The target, an ArsR family transcriptional regulator from the Terrabacteria group, has the sequence: MSSPAPFNEELWFAIAEPSRRKIIEVLLLKGEATASRLADDVPFSRQAVSKHIAVLKRAGLVKERKTGKEVRFRLSPEGLSVAAQELSRAAMLWDERLQKIKHIAETLPQEE

The starting binder is an antibody Fv: VH: EVQLVESGGGLVKPGGSLKLSCTASGFTFSKYKMSWVRQTPEKRLEWVAFIVQDGSSKYYPDTVKGRFTISRDNAENTLYLQMSSLKSEDTAIYYCARIKDSAIDYWGLGTTLTVSS VL: DIQMTQSPSSLSASLGGRVTITCKASQDVDDTLAWYQHKPGKGPRLLIHYADKLQPGIPSRFSGSGSGRDYSFSISNLEPEDVATYYCLQAFEPQSFGAGTKLELK

Computed backbone of the complex, before any changes:
């Protein structure tokens, strides 16, 4: 019997910020990009882009790849899959709680 | 010489629509992100729209999202702001702004919008 | 959104004097801070970018300093042409302005 793993704090922090979600959207659309190219597509500074990319990388949602003299960033399919699994696990645990509540309610008057 | 000339301001009733234009000259328009910034009667400055160089991405604050649309015609060196469902809070001087290194390095002279019953 | 608190709202100072205006950001803006001069009937003019970088053609009596959340702008040797309203802008993410400081000469 295993207990539920704690939520990935870095993952939740990384996706909570709207600007980081915007960067994710740009990467979904373009596949991969340099930090300079990402900055061209958003209404915030290159300094802000670099800070957000560092957070996304630390959370495992973005990977870098060197192409010639450039560093390019792309979404990590593995990291996105982990995020999806976290949400699915939360839904499953809630369903289990609802089933326990239902069971108690259906049997409550029968225990004298 | 960099020039930005706004036009199309005027008096509009609440709920109305208006389209602002900004003609750019003295630089390669298509190489710059552009923005609209307004100055309220209280002398506050607020950005209201942002567009990337080729027009493929556009951004708005929540206060105007869904009501304002920024666009550009790079062949005509012209920036636009289409405004609809206008409110009295939209009364302001509207400035065309050129973006360089995230900051605004040139502003137009402004065009005045008044939304009044 | 990043809130910019600009102080003071107005200033009166003598010709040849020195004034200082401050802006405090609600979070670190990594020196992505600009200062503008605005005179009636004209668009604002960029004076300083990246907290302390003077724009070409702007007199050296204008200066900026600061880091993190706390930024200052100073004018020394005040001249009559300096009568204007001054604004800070954070351009870190996305953009927000201070409320402005109206400068008058005595």
């Amino acid at each position: 019997m295993s207990s539920p793993a704690p939520f990935n704090e870095e993952l939740w922090f990384a996706i909570a910020e709207p600007s980081r979600r915007k960067i994710i959207e740009v990467l979904l659309l373009k596949g991969e990009a340099t930090a300079s190219r990402l900055a061209d597509d958003v209404p915030f500074s290159r300094q802000a882009v670099s800070k957000h990319i560092a957070v996304l990388k630390r959370a495992g949602l973005v990977k870098e790849r060197k192409t010639g003299k450039e560093v390019r960033f792309r979404l990590s399919p593995e990291g996105l899959s982990v995020a999806a699994q976290e949400l699915s696990r939360a839904a499953m645990l809630w369903d289990e709680r609802l089933q326990k509540i239902k069971h108690i309610a259906e049997t409550l008057p029968q225990e004298e | 010489e960099v020039q930005l000339v706004e036009s199309g301001g005027g008096l509009v009733k609440p709920g109305g629509s208006l389209k602002l234009s900004c003609t750019a000259s003295g630089f390669t328009f298509s190489k710059y992100k552009m923005s609209w910034v307004r100055q309220t009667p209280e002398k506050r400055l607020e950005w209201v729209a942002f567009i990337v160089q080729d027009g493929s991405s556009k951004y708005y604050p929540d206060t105007v999202k869904g009501r304002f649309t920024i666009s550009r015609d790079n062949a005509e060196n012209t920036l636009y702001l289409q405004m609809s469902s206008l409110k009295s809070e939209d009364t302001a001087i509207y400035y065309c702004a050129r973006i360089k290194d995230s900051a605004i390095d040139y502003w137009g002279l402004g065009t005045t919008l008044t939304v009044s019953s | 959104d990043i809130q910019m608190t600009q102080s003071p709202s107005s200033l009166s100072a003598s010709l040849g004097g020195r004034v200082t205006i401050t802006c405090k950001a609600s979070q670190d803006v990594d020196d992505t801070l600009a200062w503008y001069q605005h005179k009636p009937g004209k668009g604002p003019r960029l004076l300083i970018h990246y907290a302390d970088k003077l724009q070409p053609g702007i007199p050296s009596r204008f200066s900026g300093s600061g880091s993190g959340r706390d930024y200052s702008f100073s004018i020394s040797n005040l001249e009559p042409e300096d009568v204007a309203t001054y604004y800070c802008l954070q351009a870190f993410e996305p953009q927000s302005f201070g409320a402005g400081t109206k400068l008058e000469l005595k």

Binder residues are marked heavy or light and numbered sequentially along each chain. All structures and binding outcomes here come from computation, not measurement.

The site centres on the target loop from V42 to S45. Helical residues flank it, with A39, D40 and D41 before the loop and Q47, A48, K51 and H52 after it. Another helix brings in target S19 and K22.

At the start, heavy K33 hydrogen-bonds to the backbone of target A39, while heavy F50, V52 and Y59 cover target D41 to P43. Light F92 pairs its backbone with that of target S45. Light E93 hydrogen-bonds to target S19 and H52, close to the like charge of target E17. Each variant is compared with the reference, the best design so far, beginning with this one.

The first variant combines light A91N and light E93Q in CDR-L3. If these substitutions are made, the binder is predicted to bind far worse. Light A91 only grazes target S45 in the reference, whereas light E93 makes its hydrogen bonds and rests against target F44. The variant has no reliable modelled placement. Glutamine keeps glutamate's length but lacks its charge, and asparagine needs more room than alanine, so either could be responsible.

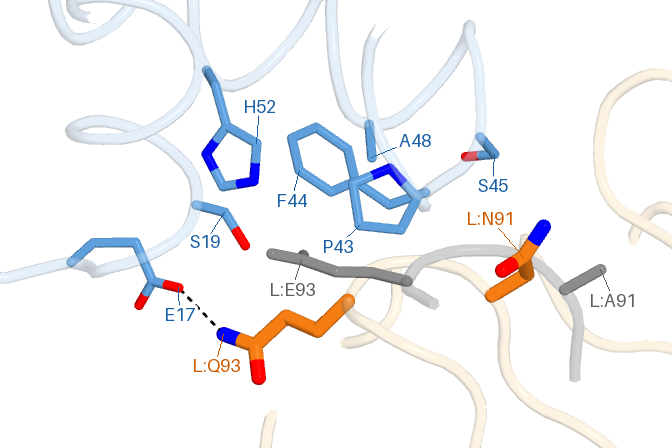
Light E93Q and A91N, with old side chains in gray, new ones in orange, and target residues including E17, S19, S45 and H52 in blue. Throughout, dashed lines are the polar contacts of just the one model drawn; some don't hold up in repeat predictions, and the text doesn't count them.

Next to the reference, the light E93Y variant binds far worse in the prediction. Again no dependable pose emerges, and this time a single substitution is the cause. Removing the charge beside target E17 might look attractive, but a bulky ring probably cannot reproduce the carboxylate's hydrogen bonds to target S19 and H52.

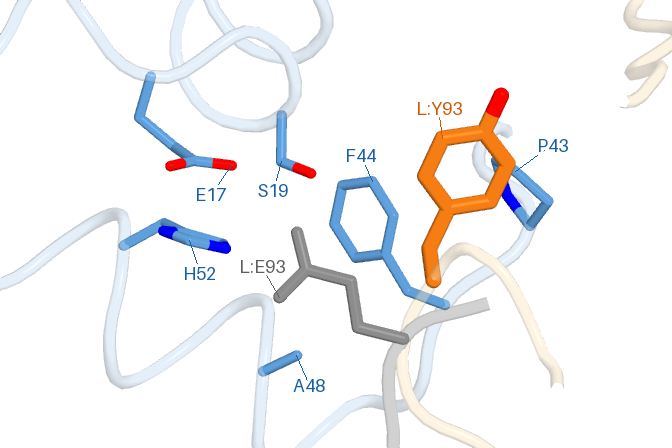
Light E93Y laid onto the earlier design's pose, near target E17, S19, F44 and H52.

Heavy S57F together with light D30L seems to help predicted binding. In CDR-H2, the serine hardly reaches target D41, while phenylalanine lies against target V26, L29, K30 and D41. An aromatic ring suits these aliphatic side chains, including the hydrocarbon stem of the lysine. In CDR-L1, leucine packs against target Q47, which the aspartate only brushes, and light T32 gains contact there too. Added burial plausibly explains the gain, though the credit cannot be divided. Both substitutions enter the reference.

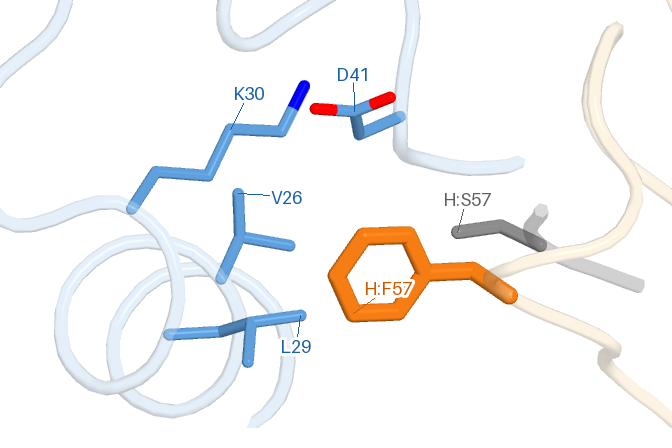
Heavy S57F with target V26, L29, K30 and D41.

For heavy F57E with light E93D, computed binding deteriorates sharply relative to the reference. The complex cannot be modelled with confidence, so the reasons are inferred. A charge replaces the ring lying on target V26 and L29, and aspartate, a methylene shorter than glutamate, may fall short of target S19 and H52.

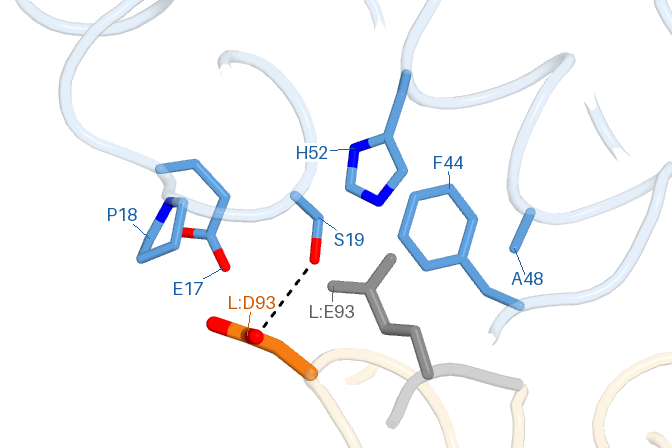
Light E93D with target residues including E17, S19, F44 and H52.

Computationally, the binder carrying light T32N compares favorably with the reference. Threonine at this CDR-L1 position packs against target Q47, while asparagine only skims target S45 and Q47. Heavy Y59 also loses its packing against target D41. These contacts do not explain the improvement. Light N32 is carried forward.

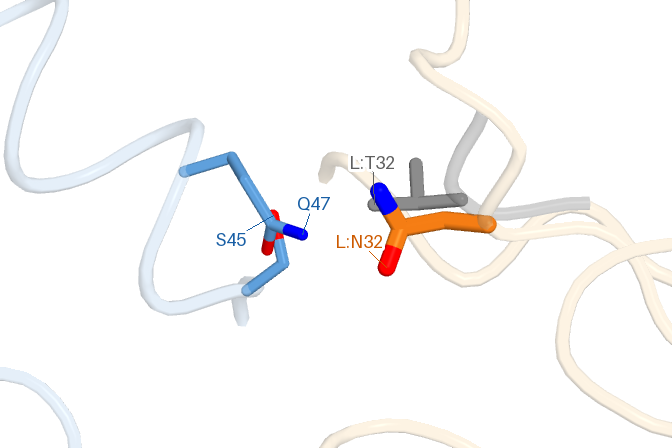
Light T32N with target S45 and Q47.

With light N32T and light F92D installed, the binder is expected to prove far inferior. In the reference, light F92 hydrogen-bonds to target S45 through its backbone and covers target Q47 and A48, but the variant finds no convincing pose. Since light N32T simply restores the previous reference, suspicion falls on the aspartate, which offers little packing surface and is costly to bury.

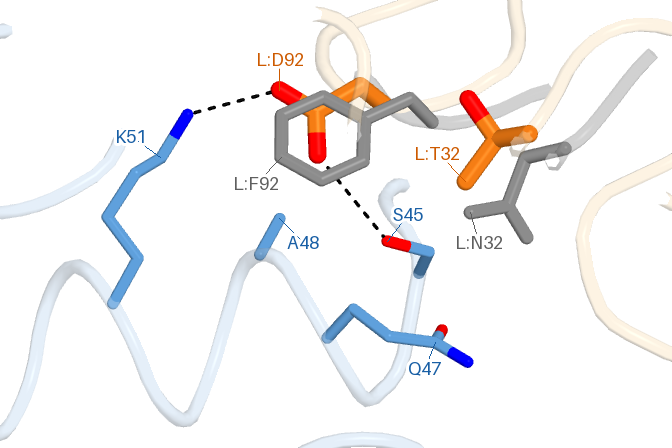
Light F92D and N32T with target S45, Q47, A48 and K51.

If heavy Y59T is made in CDR-H2, predicted binding becomes much worse. The tyrosine spans target K22, V42 and P43 and hydrogen-bonds to the backbone of target D41. With threonine, the binder's placement is uncertain. Threonine also has a hydroxyl, but its short, branched side chain presumably neither reaches that backbone nor fills the ring's space.

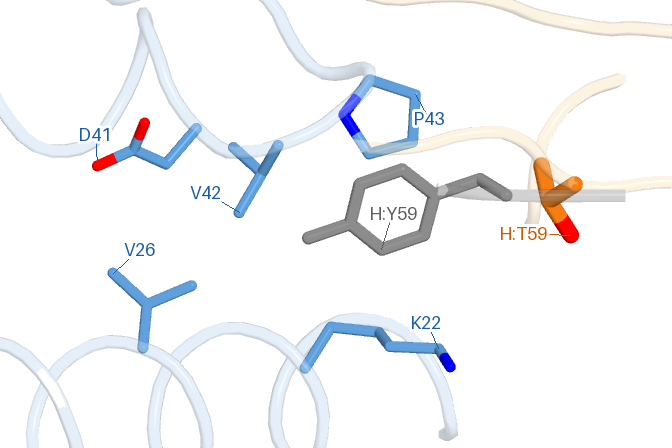
Heavy Y59T with target K22, V26, D41, V42 and P43.

Next to the reference, the variant with heavy F57E and light L30D is modelled to bind far worse. Heavy E57 gives up target V26, L29 and K30 and scarcely meets target D41, whose charge it shares. Light D30 still packs against target Q47, as leucine does. The visible loss is therefore on the heavy chain, although the light substitution may contribute.

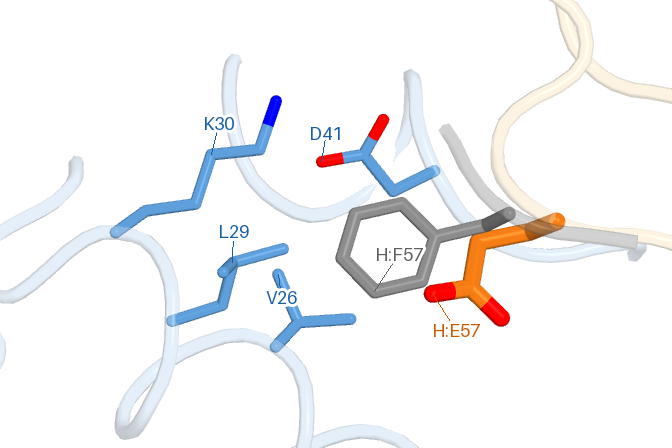
Heavy F57E with target V26, L29, K30 and D41.

Light F92V seems to hurt computed binding. Valine keeps the backbone pairing with target S45 and the contact with target A48, but loses the further hydrogen bond to S45 and the packing against target Q47. A new hydrogen bond from light N32 to target S45 does not make up the difference. The ring's reach appears to matter even where the backbone pairing survives.

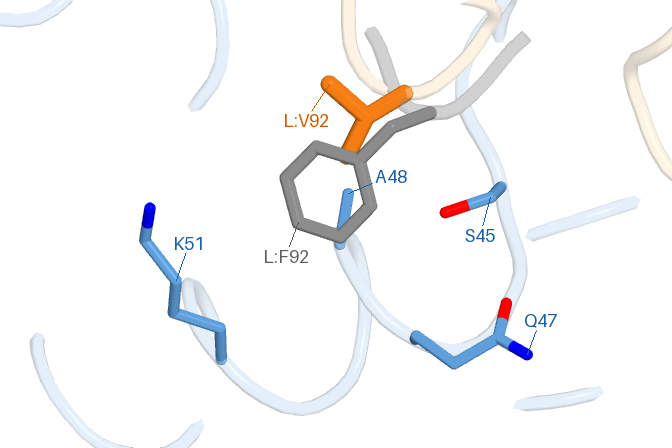
Light F92V with target S45, Q47, A48 and K51.

For light N32D, predicted binding deteriorates greatly relative to the reference. Aspartate hydrogen-bonds to target S45, where asparagine makes only glancing contact, so the contacts alone would suggest a gain. The two side chains are nearly identical in shape, and stripping water from the charged one may cost more than the bond returns.

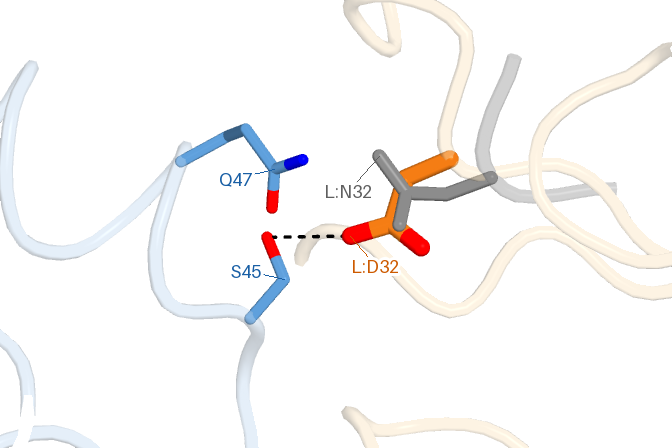
Light N32D with target S45 and Q47.

Computationally, the binder carrying heavy Y59F compares unfavorably with the reference. The ring still lies on target K22, V42 and P43 and now packs against target D41, but the hydrogen bond to the D41 backbone is gone. The loss is milder than with threonine, suggesting that ring and hydroxyl both contribute.

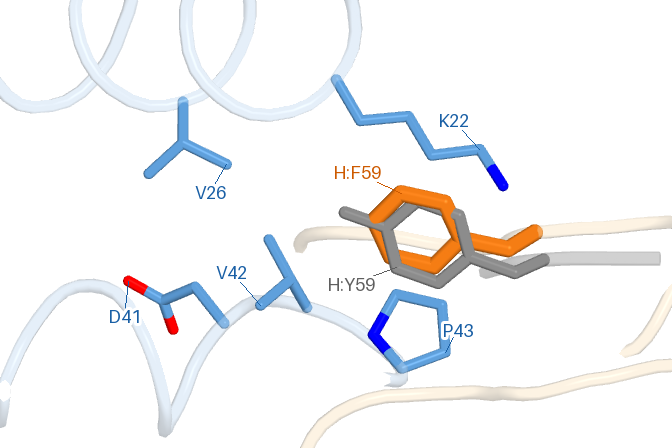
Heavy Y59F with target K22, V26, D41, V42 and P43.

With light N32G and light F92L installed, the prediction is a greatly inferior binder. There is no trustworthy pose to inspect. Leucine may cover target Q47 and A48 less well than phenylalanine, and glycine may loosen CDR-L1 beside target S45, but the effects cannot be separated.

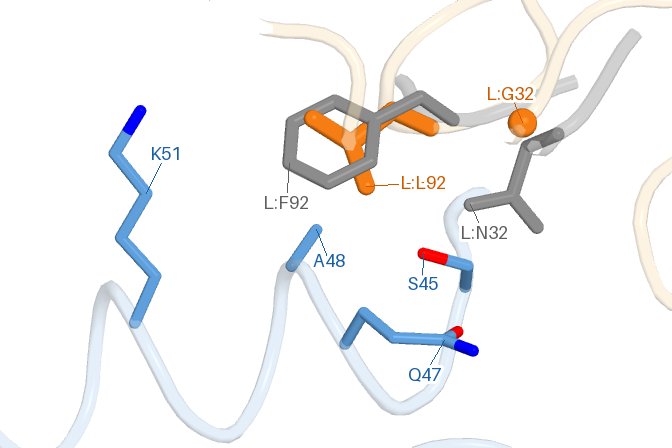
Light F92L and N32G with target S45, Q47, A48 and K51.

If heavy F57V and heavy S102G are made, the binder is expected to bind much worse. Valine retains target D41 but no longer reaches target V26, L29 or K30. In CDR-H3, glycine drops the serine's contact with target S45. Either loss could matter, but a small hydrophobic side chain at heavy 57 evidently leaves the patch uncovered.

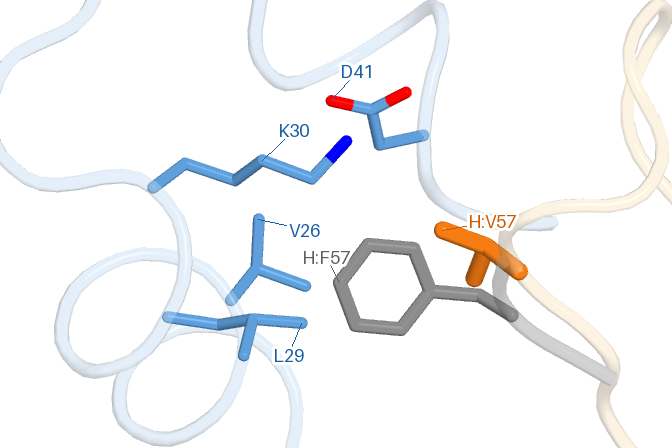
Heavy F57V with target V26, L29, K30 and D41.

Next to the reference, the light P94Y variant is predicted to bind better. Proline at this CDR-L3 position simply rests on target P43. Tyrosine packs against target P43 and F44 and forms a backbone-to-backbone hydrogen bond with P43. Proline has no amide hydrogen to donate, so the gain probably reflects a new backbone donor as well as a broader side chain. Elsewhere, heavy Y59 regains packing against target D41, and heavy S102 loses its contact with target S45. Light Y94 joins the reference.

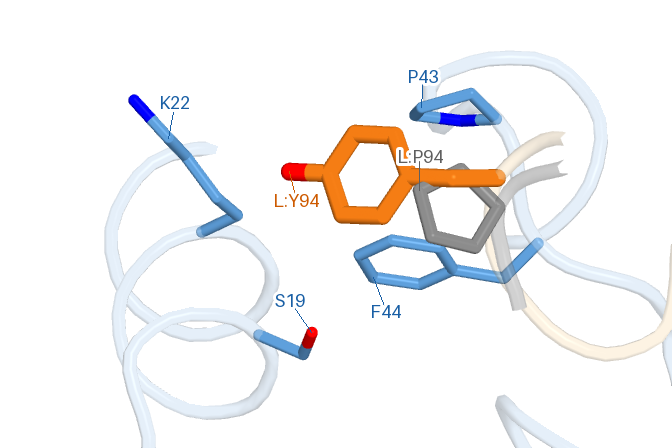
Light P94Y with target S19, K22, P43 and F44.

Light A91V seems neutral for modelled binding. Alanine and valine both sit at the very edge of contact with target S45, so the extra methyl groups apparently find little to bury. Heavy S102 returns to target S45 without clear benefit, and the reference stands.

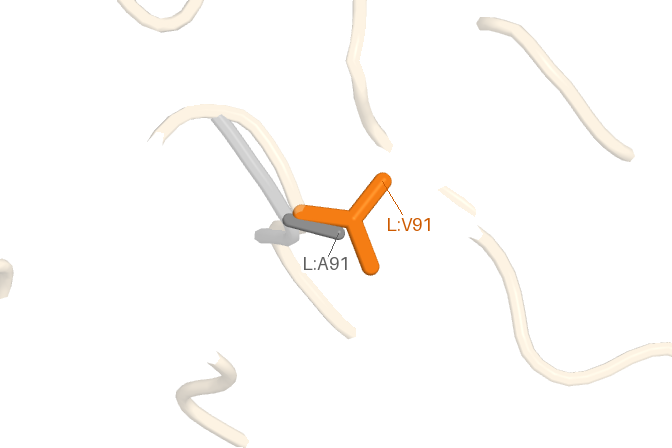
Light A91V, with no target residue close enough to be drawn.

For heavy A103P, predicted binding persists essentially unchanged. Neither residue at this CDR-H3 position makes lasting contact with the target, and the loop seems to tolerate proline's rigidity. Heavy S102 again recovers its contact with target S45. The substitution is not kept.

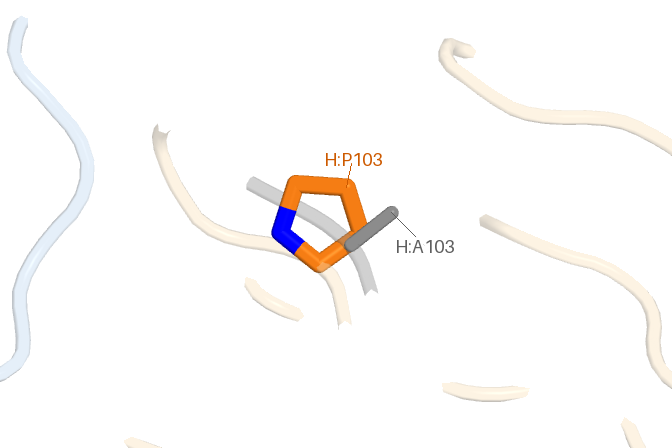
Heavy A103P, with no target residue near enough to be shown.

The best design overall carries heavy S57F and light D30L, T32N and P94Y. It has a confidently modelled interface and is predicted to bind far better than the starting binder.

Its sequence is: VH: EVQLVESGGGLVKPGGSLKLSCTASGFTFSKYKMSWVRQTPEKRLEWVAFIVQDGSFKYYPDTVKGRFTISRDNAENTLYLQMSSLKSEDTAIYYCARIKDSAIDYWGLGTTLTVSS VL: DIQMTQSPSSLSASLGGRVTITCKASQDVLDNLAWYQHKPGKGPRLLIHYADKLQPGIPSRFSGSGSGRDYSFSISNLEPEDVATYYCLQAFEYQSFGAGTKLELK

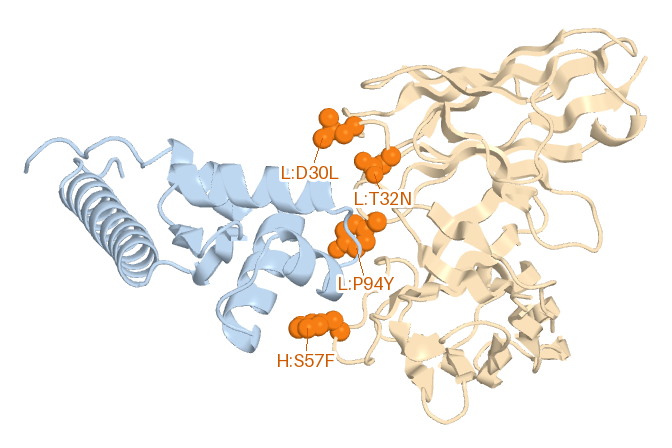
The whole final complex, with the target in pale blue, the binder in pale orange, and side chains that differ from the start as orange spheres.

The predictions favor a binder that grips the backbone of the target loop and surrounds it with aromatic rings. Light F92 and Y94 pair with the backbone at target S45 and P43, while heavy K33 bonds to it at target A39 and V42. Heavy F50 and V52 support this arrangement against target P43 and D41, and light Y50 hydrogen-bonds to target Q47, though these three and heavy K33 are untested by substitution.

Among the residues tried, heavy 59 prefers tyrosine, with both ring and hydroxyl, and heavy 57 a hydrophobic ring that reaches target V26 and L29. Light 92 prefers phenylalanine, light 93 glutamate despite nearby target E17, and light 94 tyrosine with its backbone donor. Near target Q47, neutral asparagine is favored at light 32, while the separate value of light L30 remains unknown. Light 91 tolerates valine and heavy 103 proline, without gain. The predictions argue against shrinking the interface aromatics, replacing light E93, or placing acidic side chains at heavy 57, light 32 or light 92.